Fitting a minibinder to the charged helices of tubulin-specific chaperone A

A surface covered in charges is a hard place to bind. Water already suits charged side chains, so a binder must repay the cost of displacing it with well-placed partners and a close fit. The helical site on tubulin-specific chaperone A from Schizosaccharomyces posed this problem, with acidic and basic residues interspersed among small hydrophobic patches.

The target sequence was: MSNTVRSLVIKTNVVKRIIKDVELAHIDINEAEKRVQSKIDNGEDSAEIEHQKFVLKKHLEALPDALVRLRNATNDLESISSDSAYEGTPELEQANEYLEKAKEVIEKEQTNFPTNGYH

The starting design was a 68-residue minibinder: SEERLREALRRAARLLPPEDQAVMDEEGVDPDDDEAVAAASEEAIQRALDAGDGDPEQILFAFLRRLQ

Folding the sequences together gives this model.
């Protein structure tokens, strides 16, 4: 695989993985919330509950971090995809598919996290 | 089990700081290749642990306890 095509495959895989990370982040948050509450309800050890709260906090932080990663990876992939050397390749077709999916994910998540550029 | 260990490693790696995840991203691992993802995840966690950051250890420990 040429360096040019390899770069396209690598960047497409990055976008694909981050889309999956966003999907899984929602599931992980829900599971972590339930796990913390269940352990509280069962009267489990406070050190264990604190560990699970720490994990929940990390899951909550991971979602906006993943969206920043997704925006950056999408921009990188879009930038290299314009090279005419890729025209007609299955690698470009896949890149375009994931560019479209990524933009949809970003748009959906932005409606849940409104941007405020003014303080 | 080995499958549960792989899952714990993958989940813990997703909670690493964005800079560490960006390093894994640039490797271009196929996200559908469970063994490759687990291997990359383990390497990222090990790098964080070697740097003396306790957060990856606490996260991994929490997931590994679920294997019991």
């Amino acid at each position: 695989m040429s360096n040019t095509v390899r770069s396209l495959v690598i960047k497409t895989n990055v976008v694909k993985r981050i889309i999956k990370d966003v999907e899984l982040a929602h599931i992980d948050i829900n599971e972590a919330e339930k796990r913390v509450q269940s352990k509280i309800d069962n009267g489990e050890d406070s050190a264990e509950i604190e560990h699970q709260k720490f994990v929940l906090k990390k899951h909550l932080e991971a979602l906006p971090d993943a969206l920043v990663r997704l925006r950056n990876a999408t921009n990188d992939l879009e930038s290299i995809s314009s090279d005419s050397a890729y025209e007609g390749t299955p690698e470009l077709e896949q890149a375009n598919e994931y560019l479209e999916k990524a933009k949809e994910v970003i748009e959906k998540e932005q409606t849940n996290f409104p941007t405020n550029g003014y303080h | 089990s080995e499958e549960r260990l792989r899952e714990a490693l993958r989940r813990a790696a997703r909670l690493l700081p964005p800079e560490d995840q960006a390093v894994m991203d640039e490797e271009g691992v196929d996200p559908d290749d469970d063994e490759a993802v687990a291997a990359a995840s383990e390497e990222a966690i090990q790098r964080a642990l070697d740097a003396g950051d306790g957060d990856p250890e606490q996260i991994l420990f929490a997931f590994l306890r679920r294997l019991q």

All structures and outcomes here were computed, so statements about binding are predictions with no affinity measurements behind them. Each trial mutated the binder and was compared with the running best, initially the starting design.

Trial 1 combined R14G and D55N, and the calculation disfavored it. In the binder's first helix, Arg14 had rested against target Asp21 and Leu24 and formed a salt bridge with Asp28. In its fourth, Asp55 had met target Phe54 and paired with Lys58. The variant could not be placed reliably. Losing either charge pair may have hurt, as may putting flexible glycine in a helix.

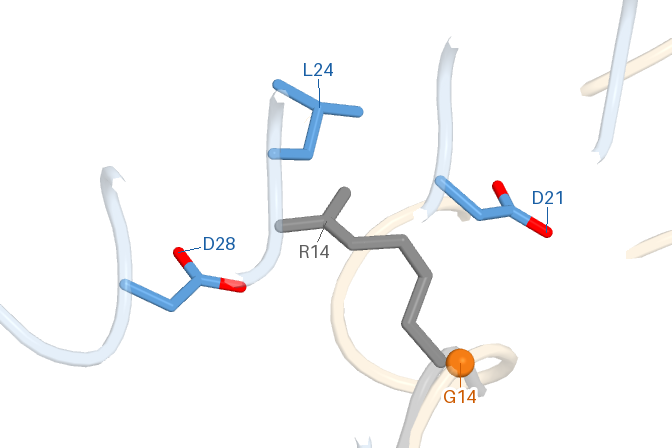
R14G near target Asp21, Leu24 and Asp28, with the old side chain gray, the new residue orange and the target's residues blue. These views use one predicted model apiece and draw its polar contacts as dashes; some don't hold up in repeat predictions, and the text doesn't count them.

Trial 2, I59L with F63E, was favored by the calculation. Both positions lay in the fourth helix. Ile59 had leaned on target Lys58, whereas Leu59 met the ring of Phe54, a natural hydrophobic partner. Position 63 only grazed target His59 before and after. Leucine's fit is a plausible explanation, though the mutations were not tested apart. This became the running best.

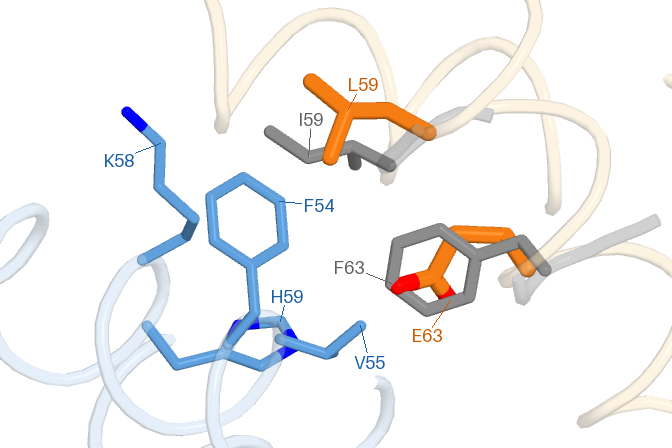
I59L and F63E with target Phe54, Val55, Lys58 and His59.

In trial 3, R14Y, P18L and M24W were strongly disfavored. Arg14 gave up its bridge to target Asp28. In the second helix, Pro18 had touched target Asp65, and Met24 had made a backbone hydrogen bond with Arg17. No dependable complex emerged, so the effect of adding bulk at any one position remained unclear.

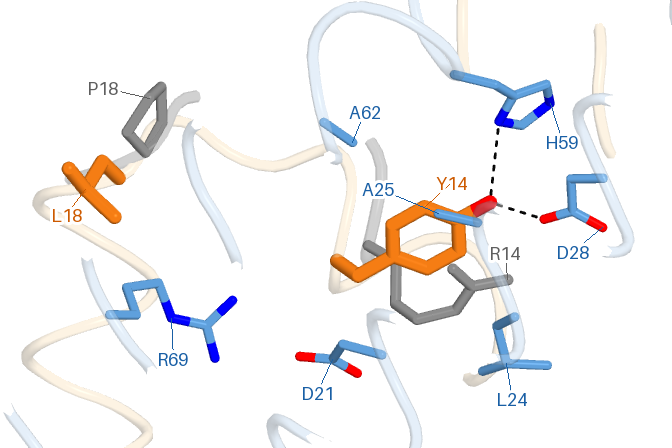
R14Y and P18L with target Asp21, Leu24, Ala25, Asp28, His59, Ala62 and Arg69.

Trial 4 made L59V alone, which the calculation strongly disfavored. The binder's Leu59 had reached target Phe54, but with valine the binding arrangement became uncertain. Valine is shorter and less suited to helices, so it may have both left a gap and unsettled the backbone.

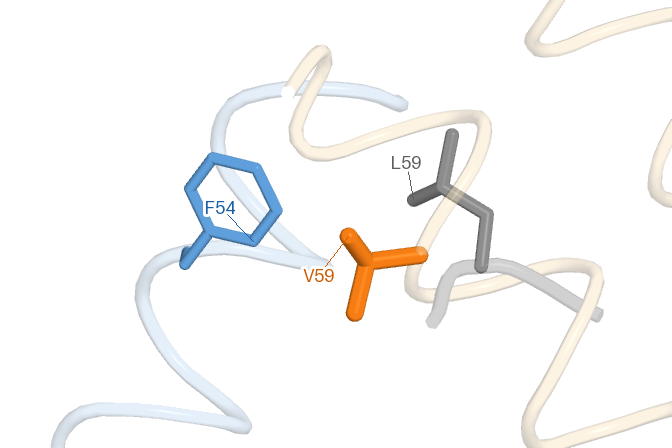
L59V laid onto the earlier design's pose, beside target Phe54.

R11D and E26K, in trial 5, were also heavily disfavored. Arg11 in the first helix had bridged to target Asp28 and Glu31, while Glu26 in the second merely brushed Ile10. No reliable pose was found. Aspartate facing those acids was the likelier culprit, since it would turn attraction into repulsion.

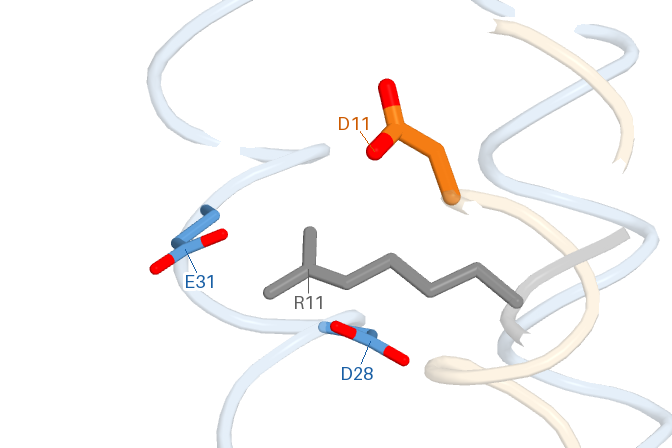
R11D laid onto the earlier design's pose, near target Asp28 and Glu31.

Trial 6 paired D30E with R66E and was disfavored. In the binder's loop, Asp30 had hardly reached target Asn13 and Lys16, and the longer glutamate formed a salt bridge with Lys16. In the fourth helix, Glu66 kept contact with target Arg35 but traded a bridge to Glu31 for one to Lys39, landing near Glu48. Binder Arg11 also came close to target Arg35. These new like-charge encounters may have outweighed the gains.

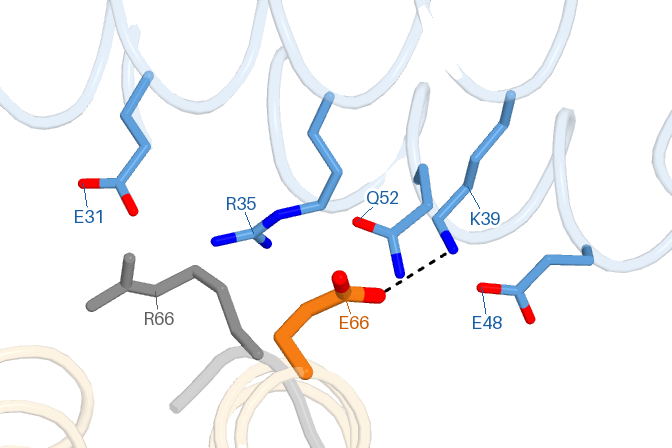
R66E with target Glu31, Arg35, Lys39, Glu48 and Gln52.

Trial 7 brought P18A, Q21L and E63T, and the calculation came down hard against it. Binder Pro18 and Gln21 had lain against target Asp65 and Arg69 respectively, while Glu63 skimmed His59. The variant had no trustworthy placement. Leucine may have been a poor neighbor for arginine's charged tip, though the other mutations could have contributed.

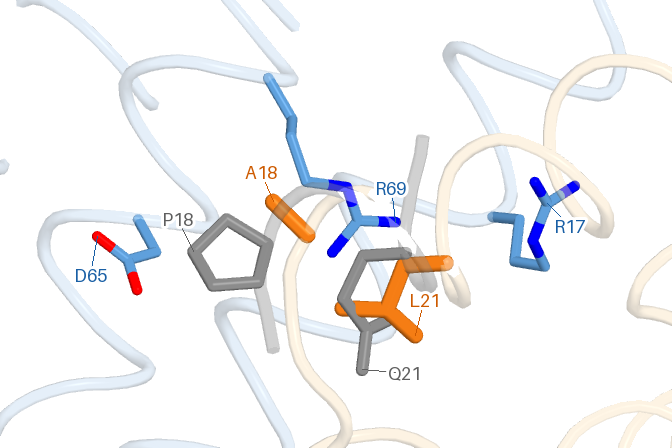
Q21L and P18A with target Arg17, Asp65 and Arg69.

In trial 8, the calculation favored A22E, D55E and A62S. In the running best, Asp55 no longer held a steady contact, but the longer Glu55 reached target Phe54 and paired with Lys58. Further along that helix, Ser62 made a hydrogen bond to target His51, which alanine had only brushed. Glu22 in the second helix came just within reach of target Arg69. The added polar contacts apparently offset the loss of binder Arg14's contact with Asp21 and Arg66's bridge to Glu31. All three mutations were carried forward.

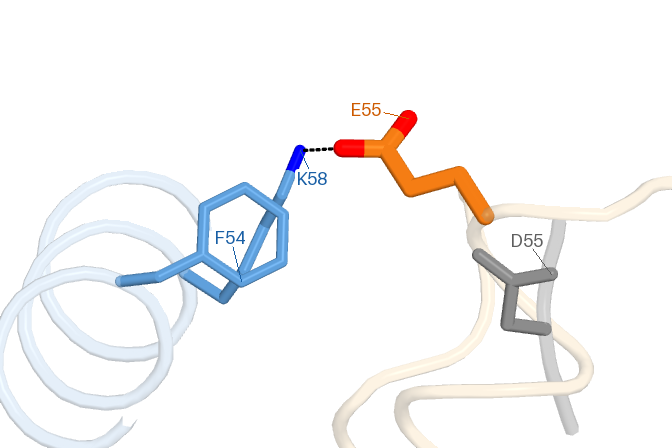
D55E with target Phe54 and Lys58.

Trial 9, the single mutation P31S, was favored too. The binder's loop proline had rested against target Asn13, Lys16 and Arg17. Serine kept the Arg17 contact and added a backbone hydrogen bond with Lys20. Removing proline's ring may have let the loop settle more comfortably. Ser31 joined the running best.

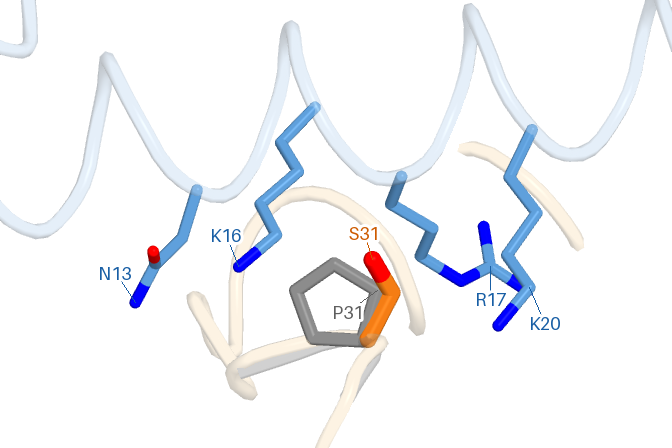
P31S with target Asn13, Lys16, Arg17 and Lys20.

Trial 10 introduced R14N, P18Y and S31Q, a set the calculation favored. Asn14 gave up arginine's contacts with target Leu24 and Asp28, instead nestling against Asp21 and hydrogen bonding to its backbone. Tyr18 extended proline's contact with target Asp65 to include Arg69. Gln31 lay against target Lys16 and Arg17 without serine's bond to Lys20.

Elsewhere, binder Arg10 gained a salt bridge to target Asp21 and a hydrogen bond to the backbone of Arg17, despite nearing that residue's positive charge. Binder Asp30 lost a bridge to Lys16. The smaller residue at 14 may have made room for Arg10, but no mutation could be credited alone. This became the running best.

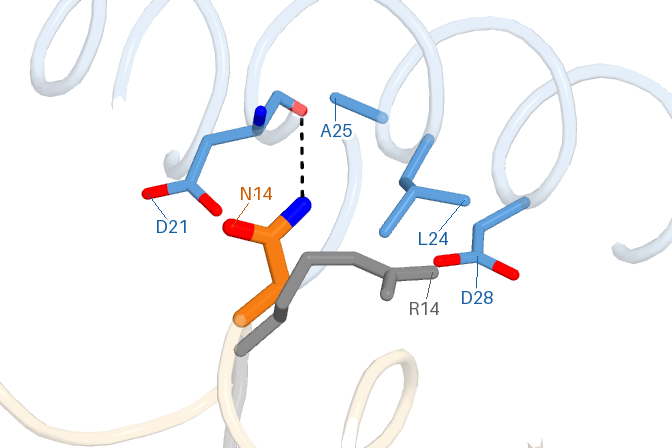
R14N with target Asp21, Leu24, Ala25 and Asp28.

In trial 11, R10W and Q31E were strongly disfavored. Tryptophan could not reproduce Arg10's bridge to target Asp21, and the model no longer settled on a complex. Glutamate at 31 looked reasonable beside target Lys16 and Arg17, which cast more suspicion on losing the arginine.

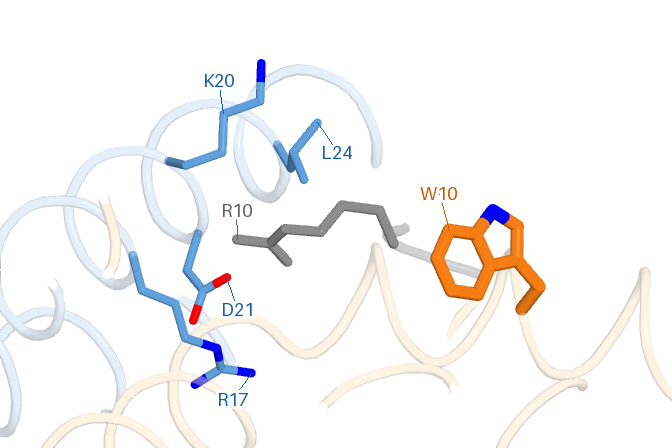
R10W laid onto the earlier design's pose, with target Arg17, Lys20, Asp21 and Leu24.

Trial 12 tested N14Q, D25V and R66M, and was disfavored by a wide margin. Binder Asp25 had sat against target Val14 and Ile18 while bridging to Arg17 and Arg69. Valine preserved neither charge pairing. Glutamine lengthened the side chain that had bonded to target Asp21, and methionine removed a positive charge beside Arg35. The pose was unreliable, with the loss of Asp25 a plausible cause.

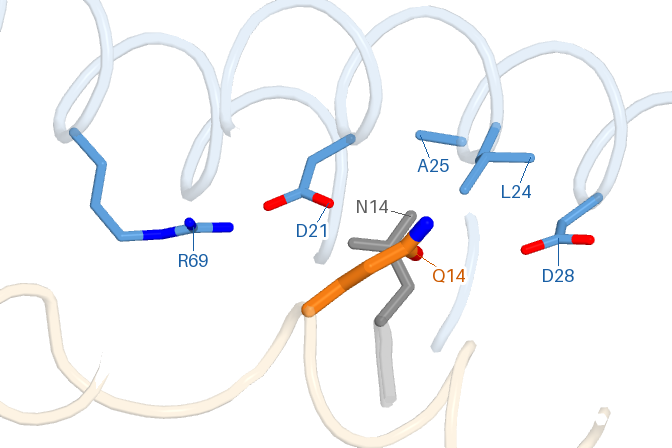
N14Q with target Asp21, Leu24, Ala25, Asp28 and Arg69.

The calculation strongly disfavored L15S with D32Q in trial 13. Leu15 in the first helix had fitted against target Lys58 and His59, and the loop's Asp32 had paired with Lys16. The mutations removed hydrophobic bulk and a charge together, and no convincing complex remained to separate their effects.

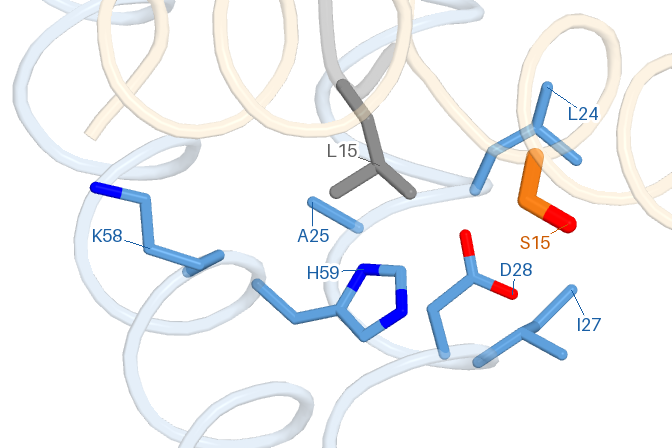
L15S laid onto the earlier design's pose, with target Leu24, Ala25, Ile27, Asp28, Lys58 and His59.

Trial 14, with R10N, D32W and E63V, was likewise heavily disfavored. It removed the binder side chains that bridged to target Asp21 and Lys16, and shortened Glu63, which by then rested on target Val55. The placement was again uncertain, consistent with a need for those salt bridges.

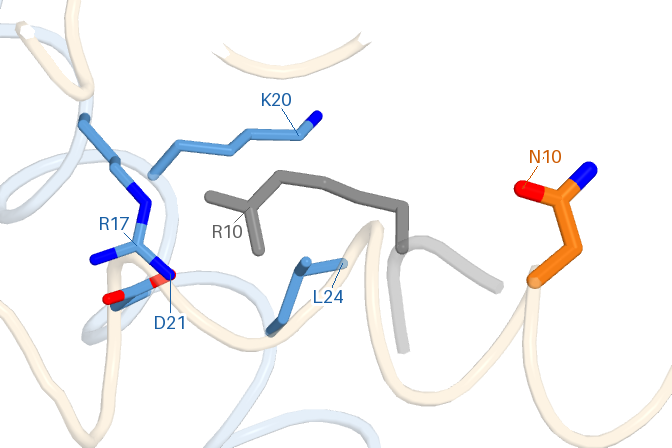
R10N laid onto the earlier design's pose, with target Arg17, Lys20, Asp21 and Leu24.

Trial 15 made only L15Y and was strongly disfavored. Where leucine had met target Lys58 and His59, tyrosine yielded no dependable fit. Taken with the serine variant, this suggested a space suited to a medium-sized aliphatic side chain, with both replacements the wrong size and more polar.

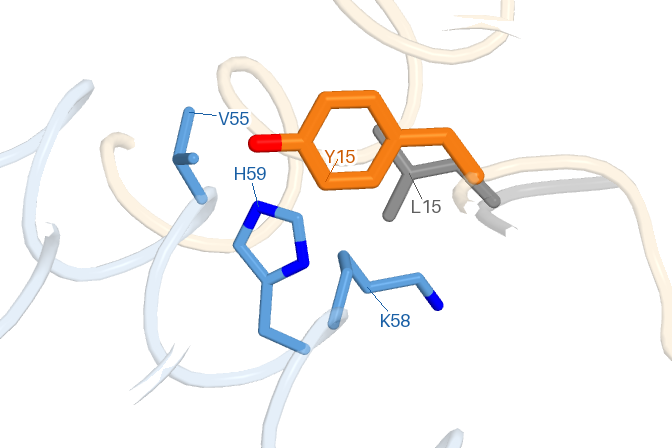
L15Y laid onto the earlier design's pose, with target Val55, Lys58 and His59.

In trial 16, N14Y and L59F were sharply disfavored. Tyr14 spread across target Asp21, Leu24, Ala25, Asp28 and Ala62, exchanging asparagine's backbone bond for hydrogen bonds to Asp28 and His59. Phe59 added target Phe54 to leucine's contacts, now Val55 and Lys58. However, binder Arg10 lost touch with Leu24, Leu15 with Lys58, and Gln21 lost a backbone bond with Arg17. The larger rings may have gained their contacts by displacing their neighbors.

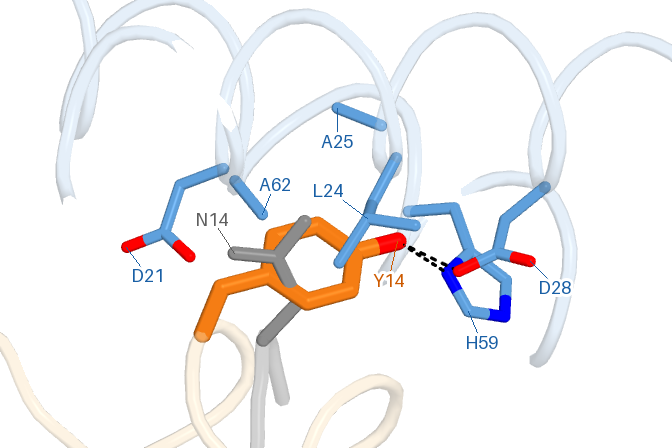
N14Y with target Asp21, Leu24, Ala25, Asp28, His59 and Ala62.

Trial 17 combined R11K, D25E and V29I, which the calculation strongly disfavored. Binder Arg11 and Asp25 had each bridged oppositely charged target residues, while the loop's Val29 just grazed Asn13. Although every charge was preserved, no reliable pose survived. The reach and shape of the charged groups probably mattered as well.

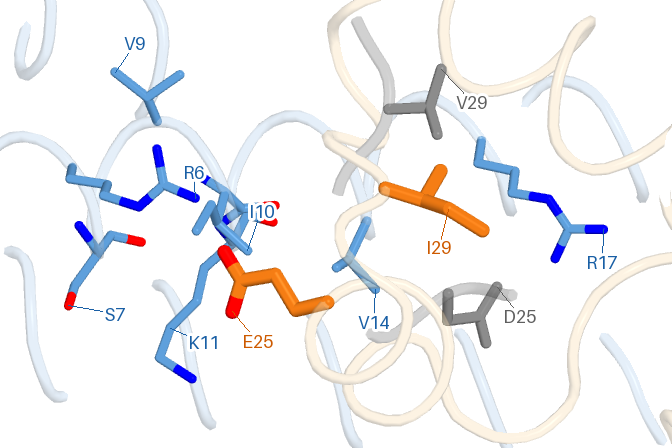
D25E and V29I laid onto the earlier design's pose, with target Arg6, Ser7, Val9, Ile10, Lys11, Val14 and Arg17.

M24Q and Q31Y were heavily disfavored in trial 18. Gln24 kept methionine's contact with target Arg17, while Tyr31 stayed on Arg17 but exchanged Lys16 for Asn13. Binder Gln21 lost its hydrogen bonds with Arg17, and Gly28 its backbone bond with Asn13. New contacts from binder Arg10 to Lys20, Gln21 to Arg69 and Glu63 to His59 apparently did not compensate.

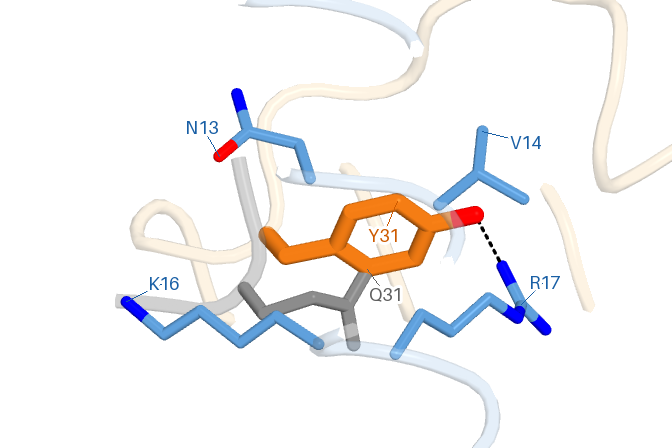
Q31Y with target Asn13, Val14, Lys16 and Arg17.

Trial 19, G28I alone, was strongly disfavored. The loop glycine had made a backbone hydrogen bond with target Asn13, and with isoleucine the complex could not be modelled with confidence. A branched side chain may have obstructed that close approach or prevented a turn that glycine allows.

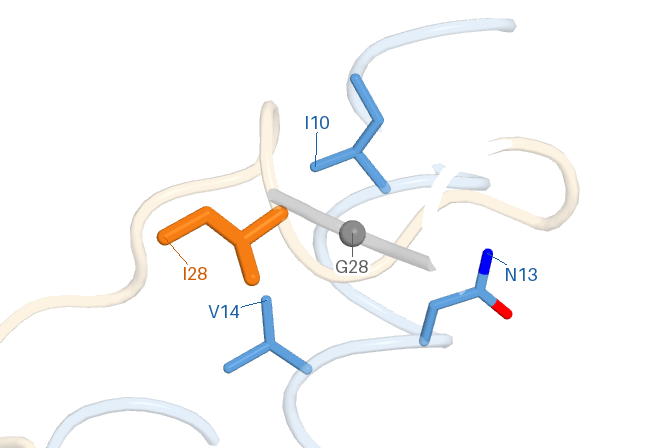
G28I laid onto the earlier design's pose, with target Ile10, Asn13 and Val14.

The best design overall came from trial 10, carrying R14N, P18Y, A22E, P31Q, D55E, I59L, A62S and F63E. The calculation favored it far above the start and gave it a confident interface.

Its sequence was: SEERLREALRRAANLLPYEDQEVMDEEGVDQDDDEAVAAASEEAIQRALDAGDGEPEQLLFSELRRLQ

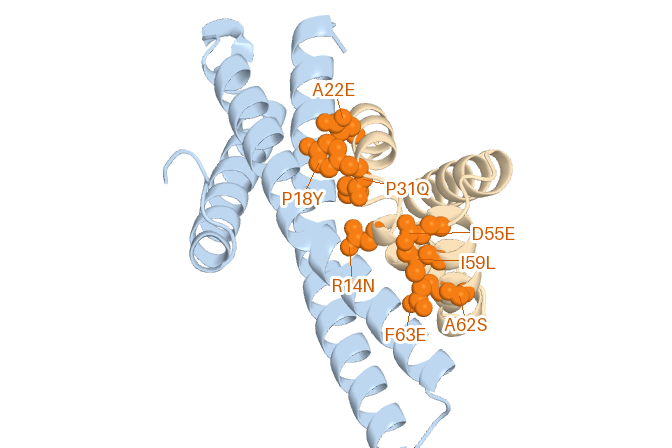
The whole final complex, with the target pale blue, the binder pale orange and side chains that differ from the start as orange spheres.

For this target, the predictions favor precisely placed charges: binder Arg10 facing target Asp21, Arg11 facing Asp28 and Glu31, Asp25 between Arg17 and Arg69, and Asp32 beside Lys16. Around these, the preferred design has a small amide at 14, tyrosine at 18 against target Asp65 and Arg69, Gln21 and Met24 against Arg17, and glutamate at 55 beside Phe54. Most of these preferences rest on combined mutations.

Single mutations gave the clearest predictions. They favor leucine over tyrosine at 15 against target Lys58 and His59, leucine over valine at 59 near Phe54, Val55 and Lys58, glycine at 28 beside Asn13, and replacing proline at 31, where serine was favored alone and glutamine in combination. They and the combined trials argue against crowding these snug positions, removing or reversing the paired charges, or assuming that a similar side chain or a few extra contacts will improve predicted binding.